Shaping a minibinder for a DUF5675 domain-containing protein

The surface our binder covers, on a bacterial DUF5675 domain-containing protein, is made of loops flanked by helix and strand, and it mixes aromatic side chains with charges of both signs.

Here is the target: MVKKSSNSNVIIRLVRKWQTNNSTIGEFTIDGSDIKGYMLEEKGPDTTLSGIERRIPIGTYNLVWHYGSKFKGVLKVYNNQVSQDRAILIHAGNTALQTEGCILPGSIRDKDFVGDSRKKLKEIINYVKEKGIEGAKLIITENYE

And here is our starting binder, 63 residues long: NMEEKLEAAKKALEKMSFEEIDELNDAFFEYFERPGPDLDNELPDEIWELVAEEKLKRLRERR

A model of the two together, with the target as the first chain:
């Protein structure tokens, strides 16, 4: 008997809502759970290119575990347009300078800042571990204020 | 114990300049970015959260 992953794959929904010349911050939720918060990204405009220090395009992304020389046991984000080689991770940090092109979760938001980032990251990671990463998605949309 | 260490850290942070707080926040970020396995110890995580909280407090006061 083949075990199905789950009847509901993990879906993280990020809605970009606030942007400045320094960063982009959105609200995220995880379908089927009470988990929610904020994610800080690089400033716009969107790009698929590595090394530009700009946010990734809106769209749907796959999630895989990343165990690199830096950041171990975090989520890596990719799709057909944004290669895994770009190494877009969801990892802890508070500021745009700390993002290095990646995505920083938190439970507190301020101008160009997210707080409680380690705790929120652990909450997300533990949920994905519990439910399984197979078929997991990050869906990025925008609705700026 | 953990509670005592966190209280000592909080008092130390209150005496530091904003520049020192900012540098310490970056140092913790770099620590958690470091090569090698993560520690099975929550103290560094909790201290980084205190540093980030103090930084945010100072940023709000400067506005």
């Amino acid at each position: 008997m083949v075990k199905k992953s789950s009847n509901s794959n993990v879906i993280i929904r990020l809605v970009r809502k606030w942007q400045t010349n320094n960063s982009t911050i959105g609200e995220f939720t995880i379908d089927g759970s009470d988990i929610k918060g904020y994610m800080l990204e690089e400033k716009g405009p969107d790009t698929t290119l590595s090394g530009i220090e700009r946010r990734i395009p809106i769209g749907t992304y796959n999630l895989v575990w990343h165990y690199g020389s830096k950041f171990k046991g975090v989520l890596k984000v990719y799709n057909n347009q944004v290669s895994q080689d770009r190494a877009i991770l969801i990892h802890a940090g508070n500021t745009a300078l700390q993002t290095e092109g990646c995505i920083l979760p938190g439970s507190i938001r301020d101008k160009d800042f997210v707080g409680d980032s380690r705790k929120k990251l652990k909450e997300i990671i533990n949920y994905v571990k519990e439910k399984g990463i197979e078929g997991a998605k990050l869906i990025i949309t925008e609705n700026y204020e | 114990n953990m509670e005592e260490k966190l209280e000592a850290a909080k008092k130390a942070l209150e005496k530091m300049s904003f520049e020192e707080i900012d540098e310490l926040n970056d140092a913790f970020f770099e620590y958690f970015e470091r090569p090698g396995p993560d520690l099975d110890n929550e103290l560094p995580d909790e201290i980084w959260e205190l540093v980030a909280e103090e930084k945010l407090k100072r940023l709000r006061e400067r506005r």

Every structure and binding outcome we discuss is predicted by computation, not measured.

The binder's second helix lies against target F71, H91 and Q98, while its third runs past target R118, F113 and D110. Mutated positions always belong to the binder. Each variant is built on, and compared with, the best design so far, which we call the baseline.

1. We begin with F to W at position 32 and D to W at position 45. F32 packs against target R118, and D45 forms salt bridges with target R118 and K122. What this pair does, basically, is reduce predicted binding sharply. No reliable complex emerges. Added bulk and lost charge pairing are both plausible causes.

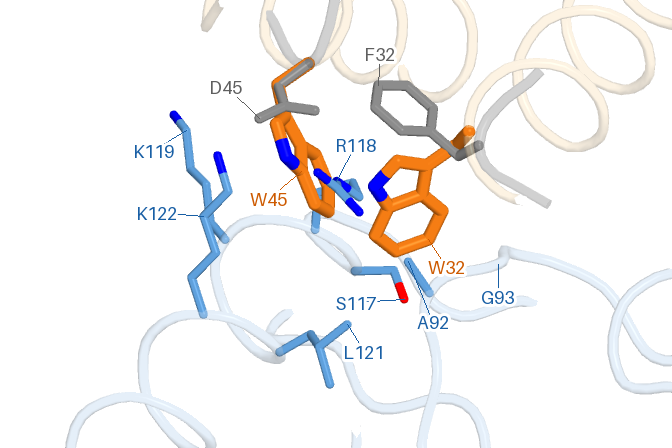
Tryptophans 32 and 45 overlaid on the earlier pose near target R118 and K122, with old side chains gray, new ones orange and target residues blue. Each close-up shows one of several predicted models, with close polar atoms joined by dashes; the discussion ignores those that don't recur across predictions.

2. Next is K to R at position 55, where the lysine rests against target F113. Compared with the baseline, this variant shows a large loss of predicted affinity and has no dependable pose. The charge is unchanged, so perhaps the broad guanidinium group fits poorly here.

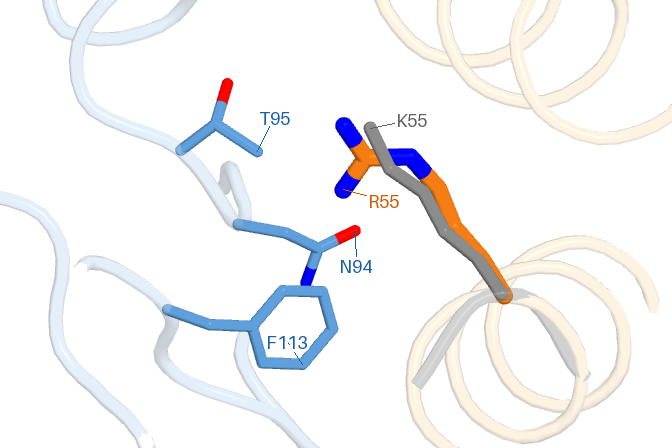
K to R at position 55, overlaid on the earlier pose, with target N94, T95 and F113.

3. Now we take F to Y at position 32 and L to Q at position 56. F32 touches target R118, and L56 touches target D110 and F113. The combination is strongly unfavorable for predicted binding, leaving the placement uncertain. Both mutations put polar groups into nonpolar side chains, and either could be responsible.

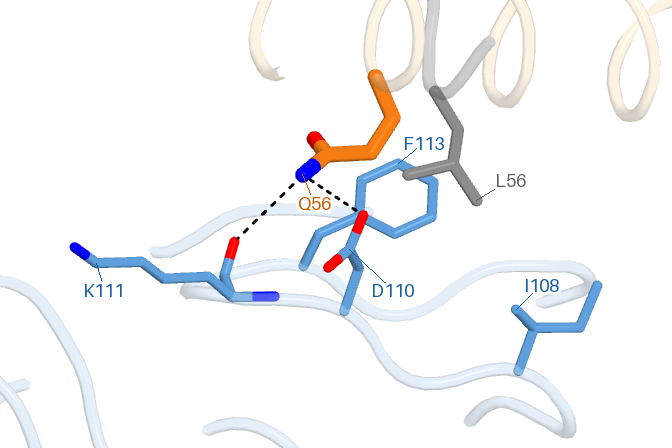
L to Q at position 56, with target I108, D110 and F113.

4. Consider W to Y at position 48, whose indole lies against target A92, G93 and R118. The predicted consequence for complex formation is a loss. Tyrosine keeps the R118 contact and hydrogen-bonds to target N94, but leaves A92 and G93, and the binder's links to target K70 and K72 lapse. The larger ring probably seats the helix better.

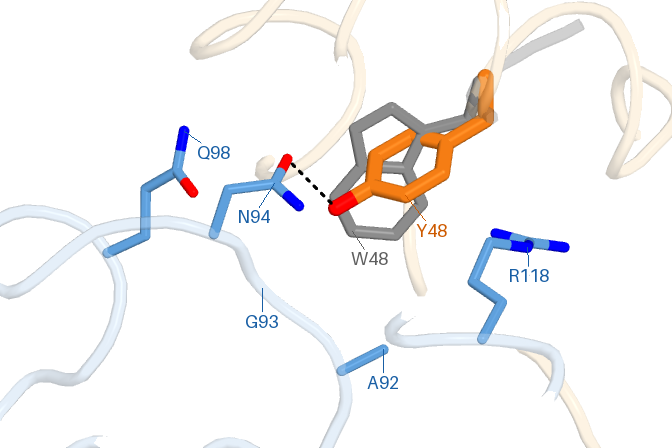
W to Y at position 48, with target A92, G93, N94 and R118.

5. Here we have G to Y at position 36 and R to N at position 63. The glycine's backbone hydrogen-bonds to target K72, and the arginine pairs with target D110. Together they cut predicted binding steeply, and the binder finds no settled position. The loop may need glycine's flexibility, the salt bridge may matter, or both.

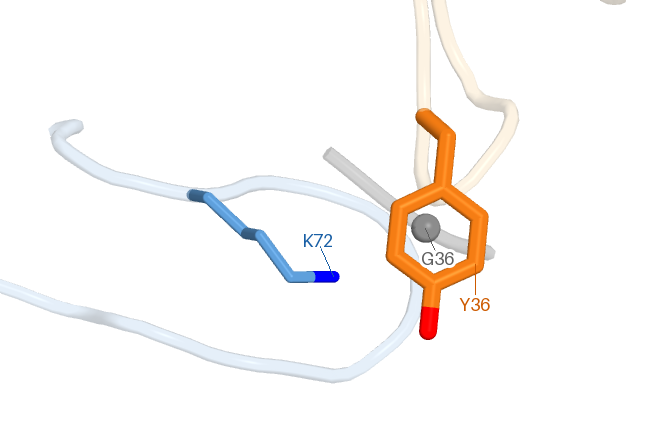
G to Y at position 36, with target K72.

6. This variant carries E to R at position 33 and K to L at position 55. E33 touches target F71 and pairs with target K70, but sits near the like-charged target E100; K55 lies on target F113. Against the baseline, we see a gain in predicted affinity, and both mutations carry forward. R33 bridges to E100 and makes a backbone hydrogen bond with F71, although it now neighbors the positive K70. L55 offers F113 a wholly nonpolar partner. Either change could explain the gain.

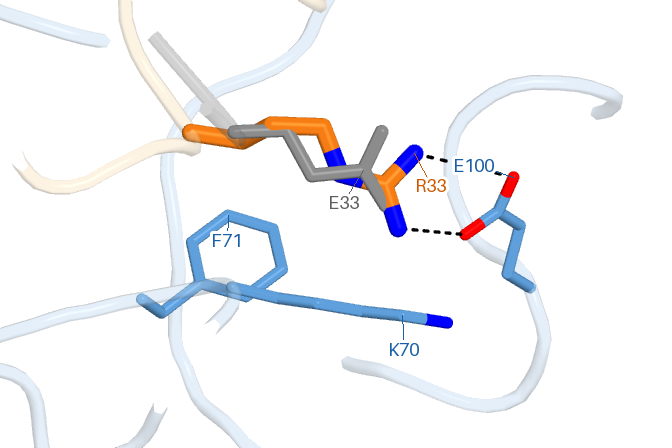
E to R at position 33, with target K70, F71 and E100.

7. We turn to F to H at position 29 and L to R at position 55. F29 nestles among target F71, H91 and Q98, and L55 meets target F113. The pair is highly unfavorable for predicted binding, with no trustworthy pose. Arginine at 55 has already fared badly alone, so we cannot judge the histidine separately.

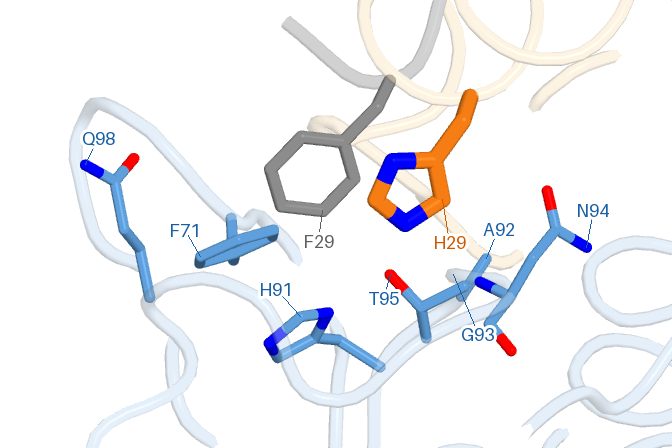
F to H at position 29, with target F71, H91 and Q98.

8. Then come F to Y at position 29, in that same cluster, and E to W at position 49, where the glutamate lies against target D116 despite their shared charge. The computed effect is a large loss, and the complex is poorly defined. Either enlarged side chain might crowd its site.

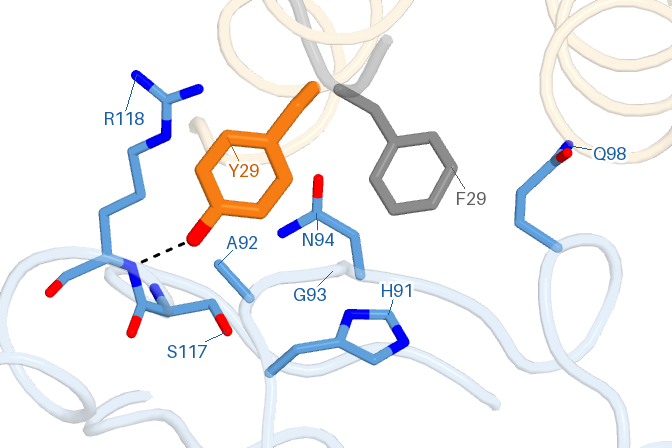
F to Y at position 29, with target H91, A92, G93 and Q98.

9. Take L to W at position 56, which contacts target D110 and F113. This mutation greatly weakens predicted binding. Tryptophan keeps both neighbors, reaches target I108 and hydrogen-bonds to D110, but the salt bridge from binder R60 to D110 disappears. The new contacts may come at the expense of a more valuable one.

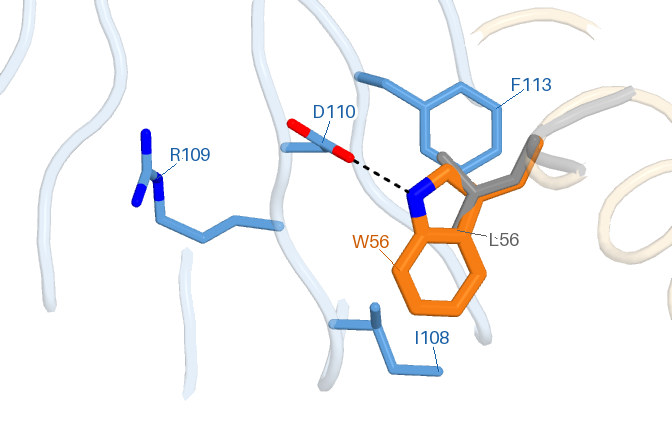
L to W at position 56, with target I108, D110 and F113.

10. Now we look at E to L at position 49, the acid beside target D116. Relative to the baseline, predicted affinity falls a long way, and no convincing pose remains. Removing an apparent repulsion evidently isn't enough. In the starting design this glutamate hydrogen-bonds to the backbone of target D116, R118 and K119, so the site probably wants an acceptor.

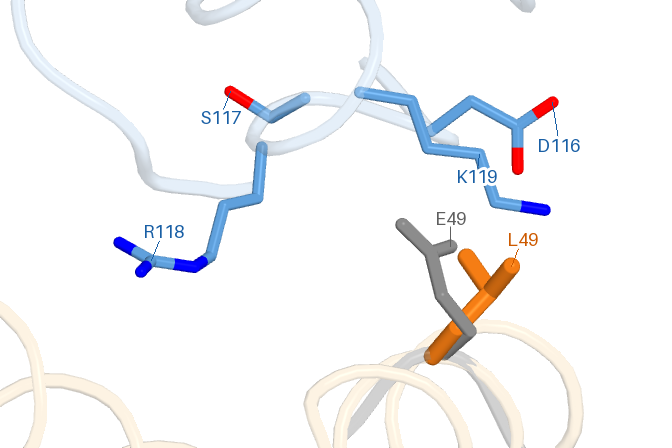
E to L at position 49, overlaid on the earlier pose, with target D116 through K119.

11. We combine D to T at position 45 with E to L at position 49, replacing the partner of target R118 and K122 and the neighbor of target D116. This is very unfavorable for predicted binding, again without a reliable complex. Leucine alone does that much, so we learn little about threonine.

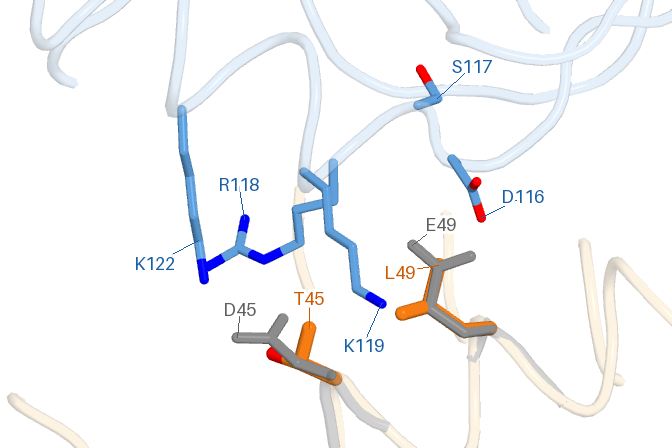
Threonine 45 and leucine 49 overlaid on the earlier pose, with target D116, R118, K119 and K122.

12. Next is E to D at position 49, again beside target D116. The predicted consequence is a gain, and aspartate joins the baseline. D49 stays near D116, but also packs against target R118 and hydrogen-bonds to the backbone of target S117, R118 and K119. Binder E53 no longer sits close to D116. The shorter side chain likely places its carboxylate well for the backbone amides at the start of this target helix.

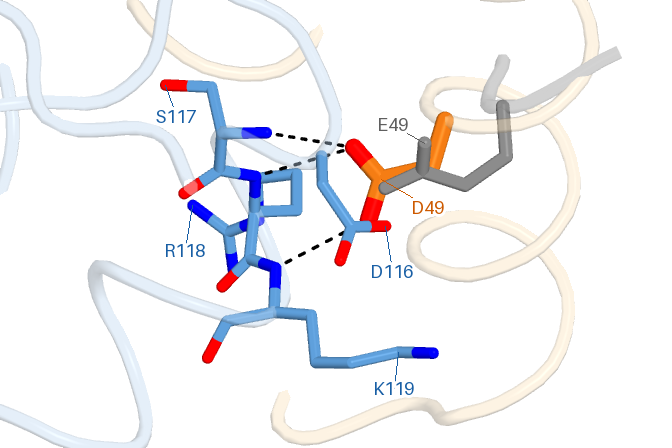
E to D at position 49, with target D116, S117, R118 and K119.

13. In the binder's loop we make P to W at position 35, where proline leans on target S69. What this does is lower predicted binding. Tryptophan finds no lasting contact with the target, and the loop may also miss proline's rigidity.

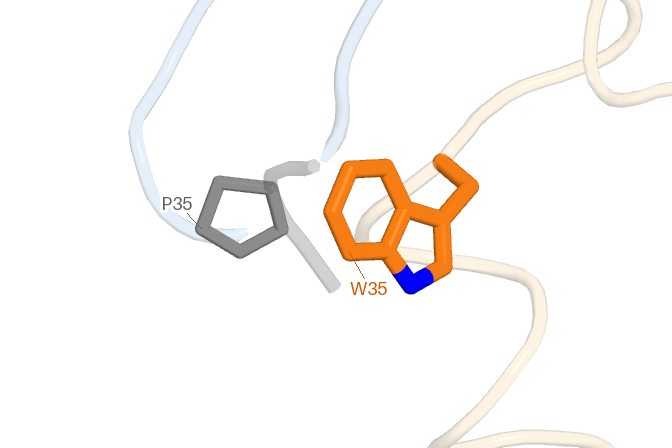
P to W at position 35, with the old binder overlaid on the new pose.

14. This variant has D to Q at position 26 and P to A at position 37. D26 hydrogen-bonds to target Q98, while P37 has no persistent target contact. Predicted affinity rises over the baseline, so we keep both. Q26 makes a hydrogen bond to the same partner and A37 stays off the target, so the contacts don't explain the gain.

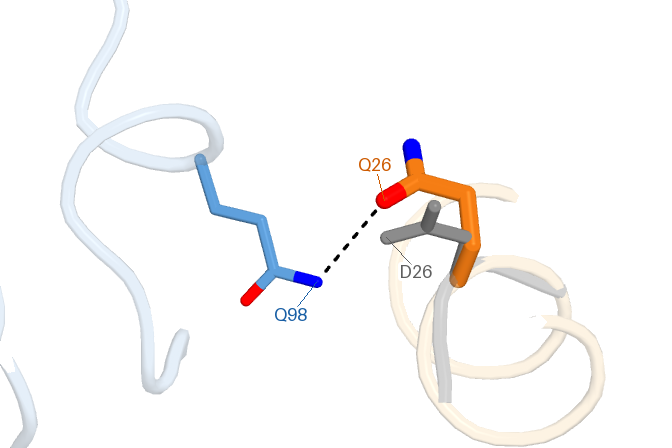
D to Q at position 26, with target Q98.

15. Consider R to E at position 34, which only grazes target S69. The mutation is favorable for predicted binding and enters the baseline. Glutamate hardly touches S69 either, but binder P35 gains a backbone hydrogen bond to target K72, binder L39 packs against K72, and binder D45 packs against target K122. The effect seems indirect: a more negative loop may settle better beside the target's lysines.

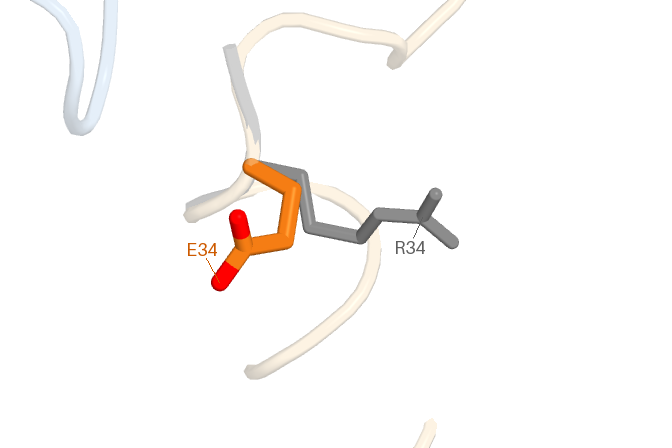
R to E at position 34 in the binder's loop.

16. We return to D to W at position 45, now alone, where aspartate packs and pairs with target R118 and K122. The computed consequence is a loss. Tryptophan retains only packing on R118. Binder E42, E46 and D49 form salt bridges to that arginine, but binder F32 loses contact with it, and hydrogen bonds to target K72 and N94 vanish. The substitute bridges apparently cannot make up for this.

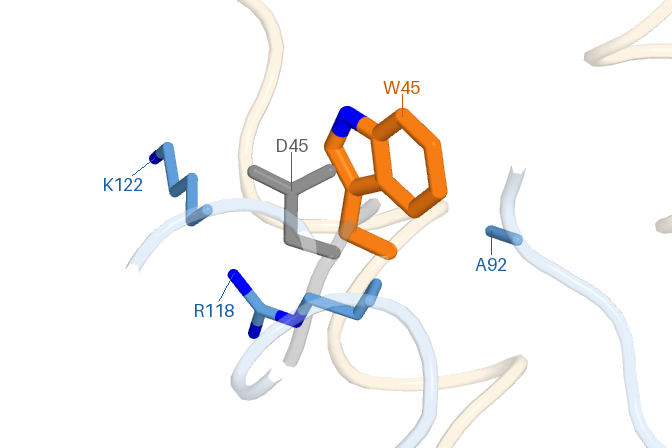
D to W at position 45, with target A92, R118 and K122.

17. Here are F to S at position 32 and A to L at position 37. F32 lies against target R118, and A37 just brushes target K72. Together they reduce predicted binding severely. Serine leaves R118 and scarcely reaches target F71, leucine makes no stable contact, and binder P35 and L39 let go of K72. Losing the ring is a plausible cause, but leucine may also disturb the loop.

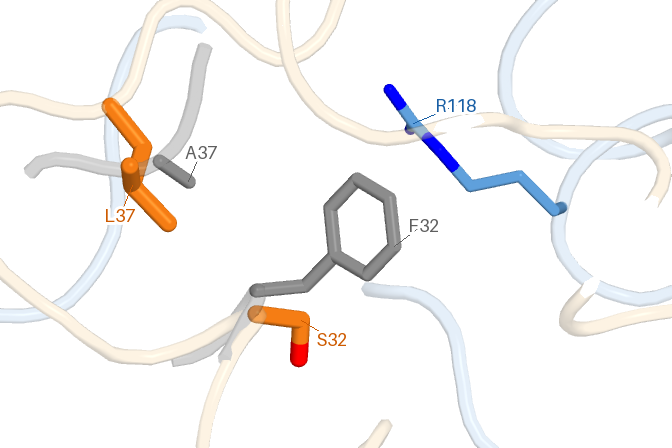
F to S at position 32 and A to L at position 37, with target R118.

18. Now take F to M at position 29 and D to Y at position 49. F29 contacts target F71, H91, Q98 and E100, and D49 holds the target backbone from S117 to K119. Compared with the baseline, predicted affinity drops heavily. The binder shifts: methionine keeps only F71, tyrosine merely skims target N94, and binder N25 and Q26 lose their hydrogen bonds to target Q98. Two likely anchors change at once, so we cannot divide the blame.

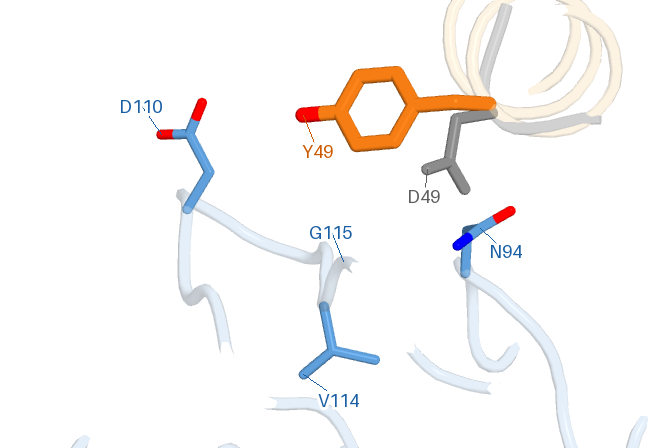
D to Y at position 49, with the old binder overlaid on the new pose, near target N94, D110, V114 and G115.

The best design overall is variant 15, carrying Q26, R33, E34, A37, D49 and L55. It has a confidently modelled interface and is predicted to bind far better than the starting binder.

Its sequence is: NMEEKLEAAKKALEKMSFEEIDELNQAFFEYFREPGADLDNELPDEIWDLVAEELLKRLRERR

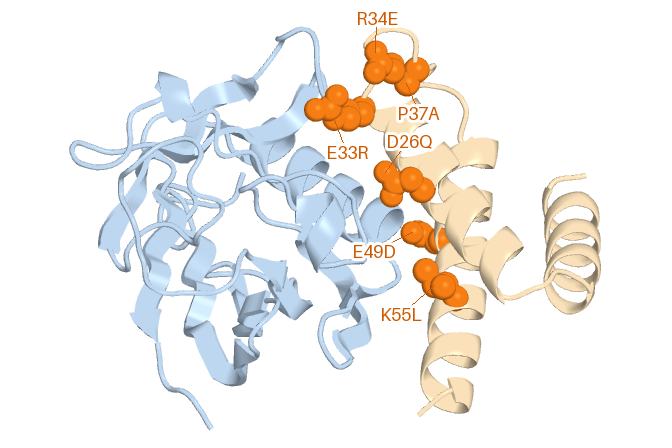
The final complex, with the target pale blue, the binder pale orange and the side chains that differ from the start as orange spheres.

So what does this target want? The predictions favor a short acid at binder position 49 for the target backbone from S117 to K119, another acid at 45 for target R118 and K122, and tryptophan at 48 over target A92 and G93. They favor proline at 35 and glutamate at 34 in the loop near target S69 and K72, and leucine at 56 against target F113.

With less certainty, because these change only in pairs, they favor phenylalanine at 29 by target F71 and H91, phenylalanine at 32 on target R118, arginine at 33 facing target E100, and leucine at 55. The best model also keeps binder N25 and Q26 hydrogen-bonded to target Q98, and binder R60 and R63 paired with target D110. The predictions argue against arginine at 55, tryptophan at 35, 45 or 56, and trading the acid at 49 for a nonpolar or aromatic side chain.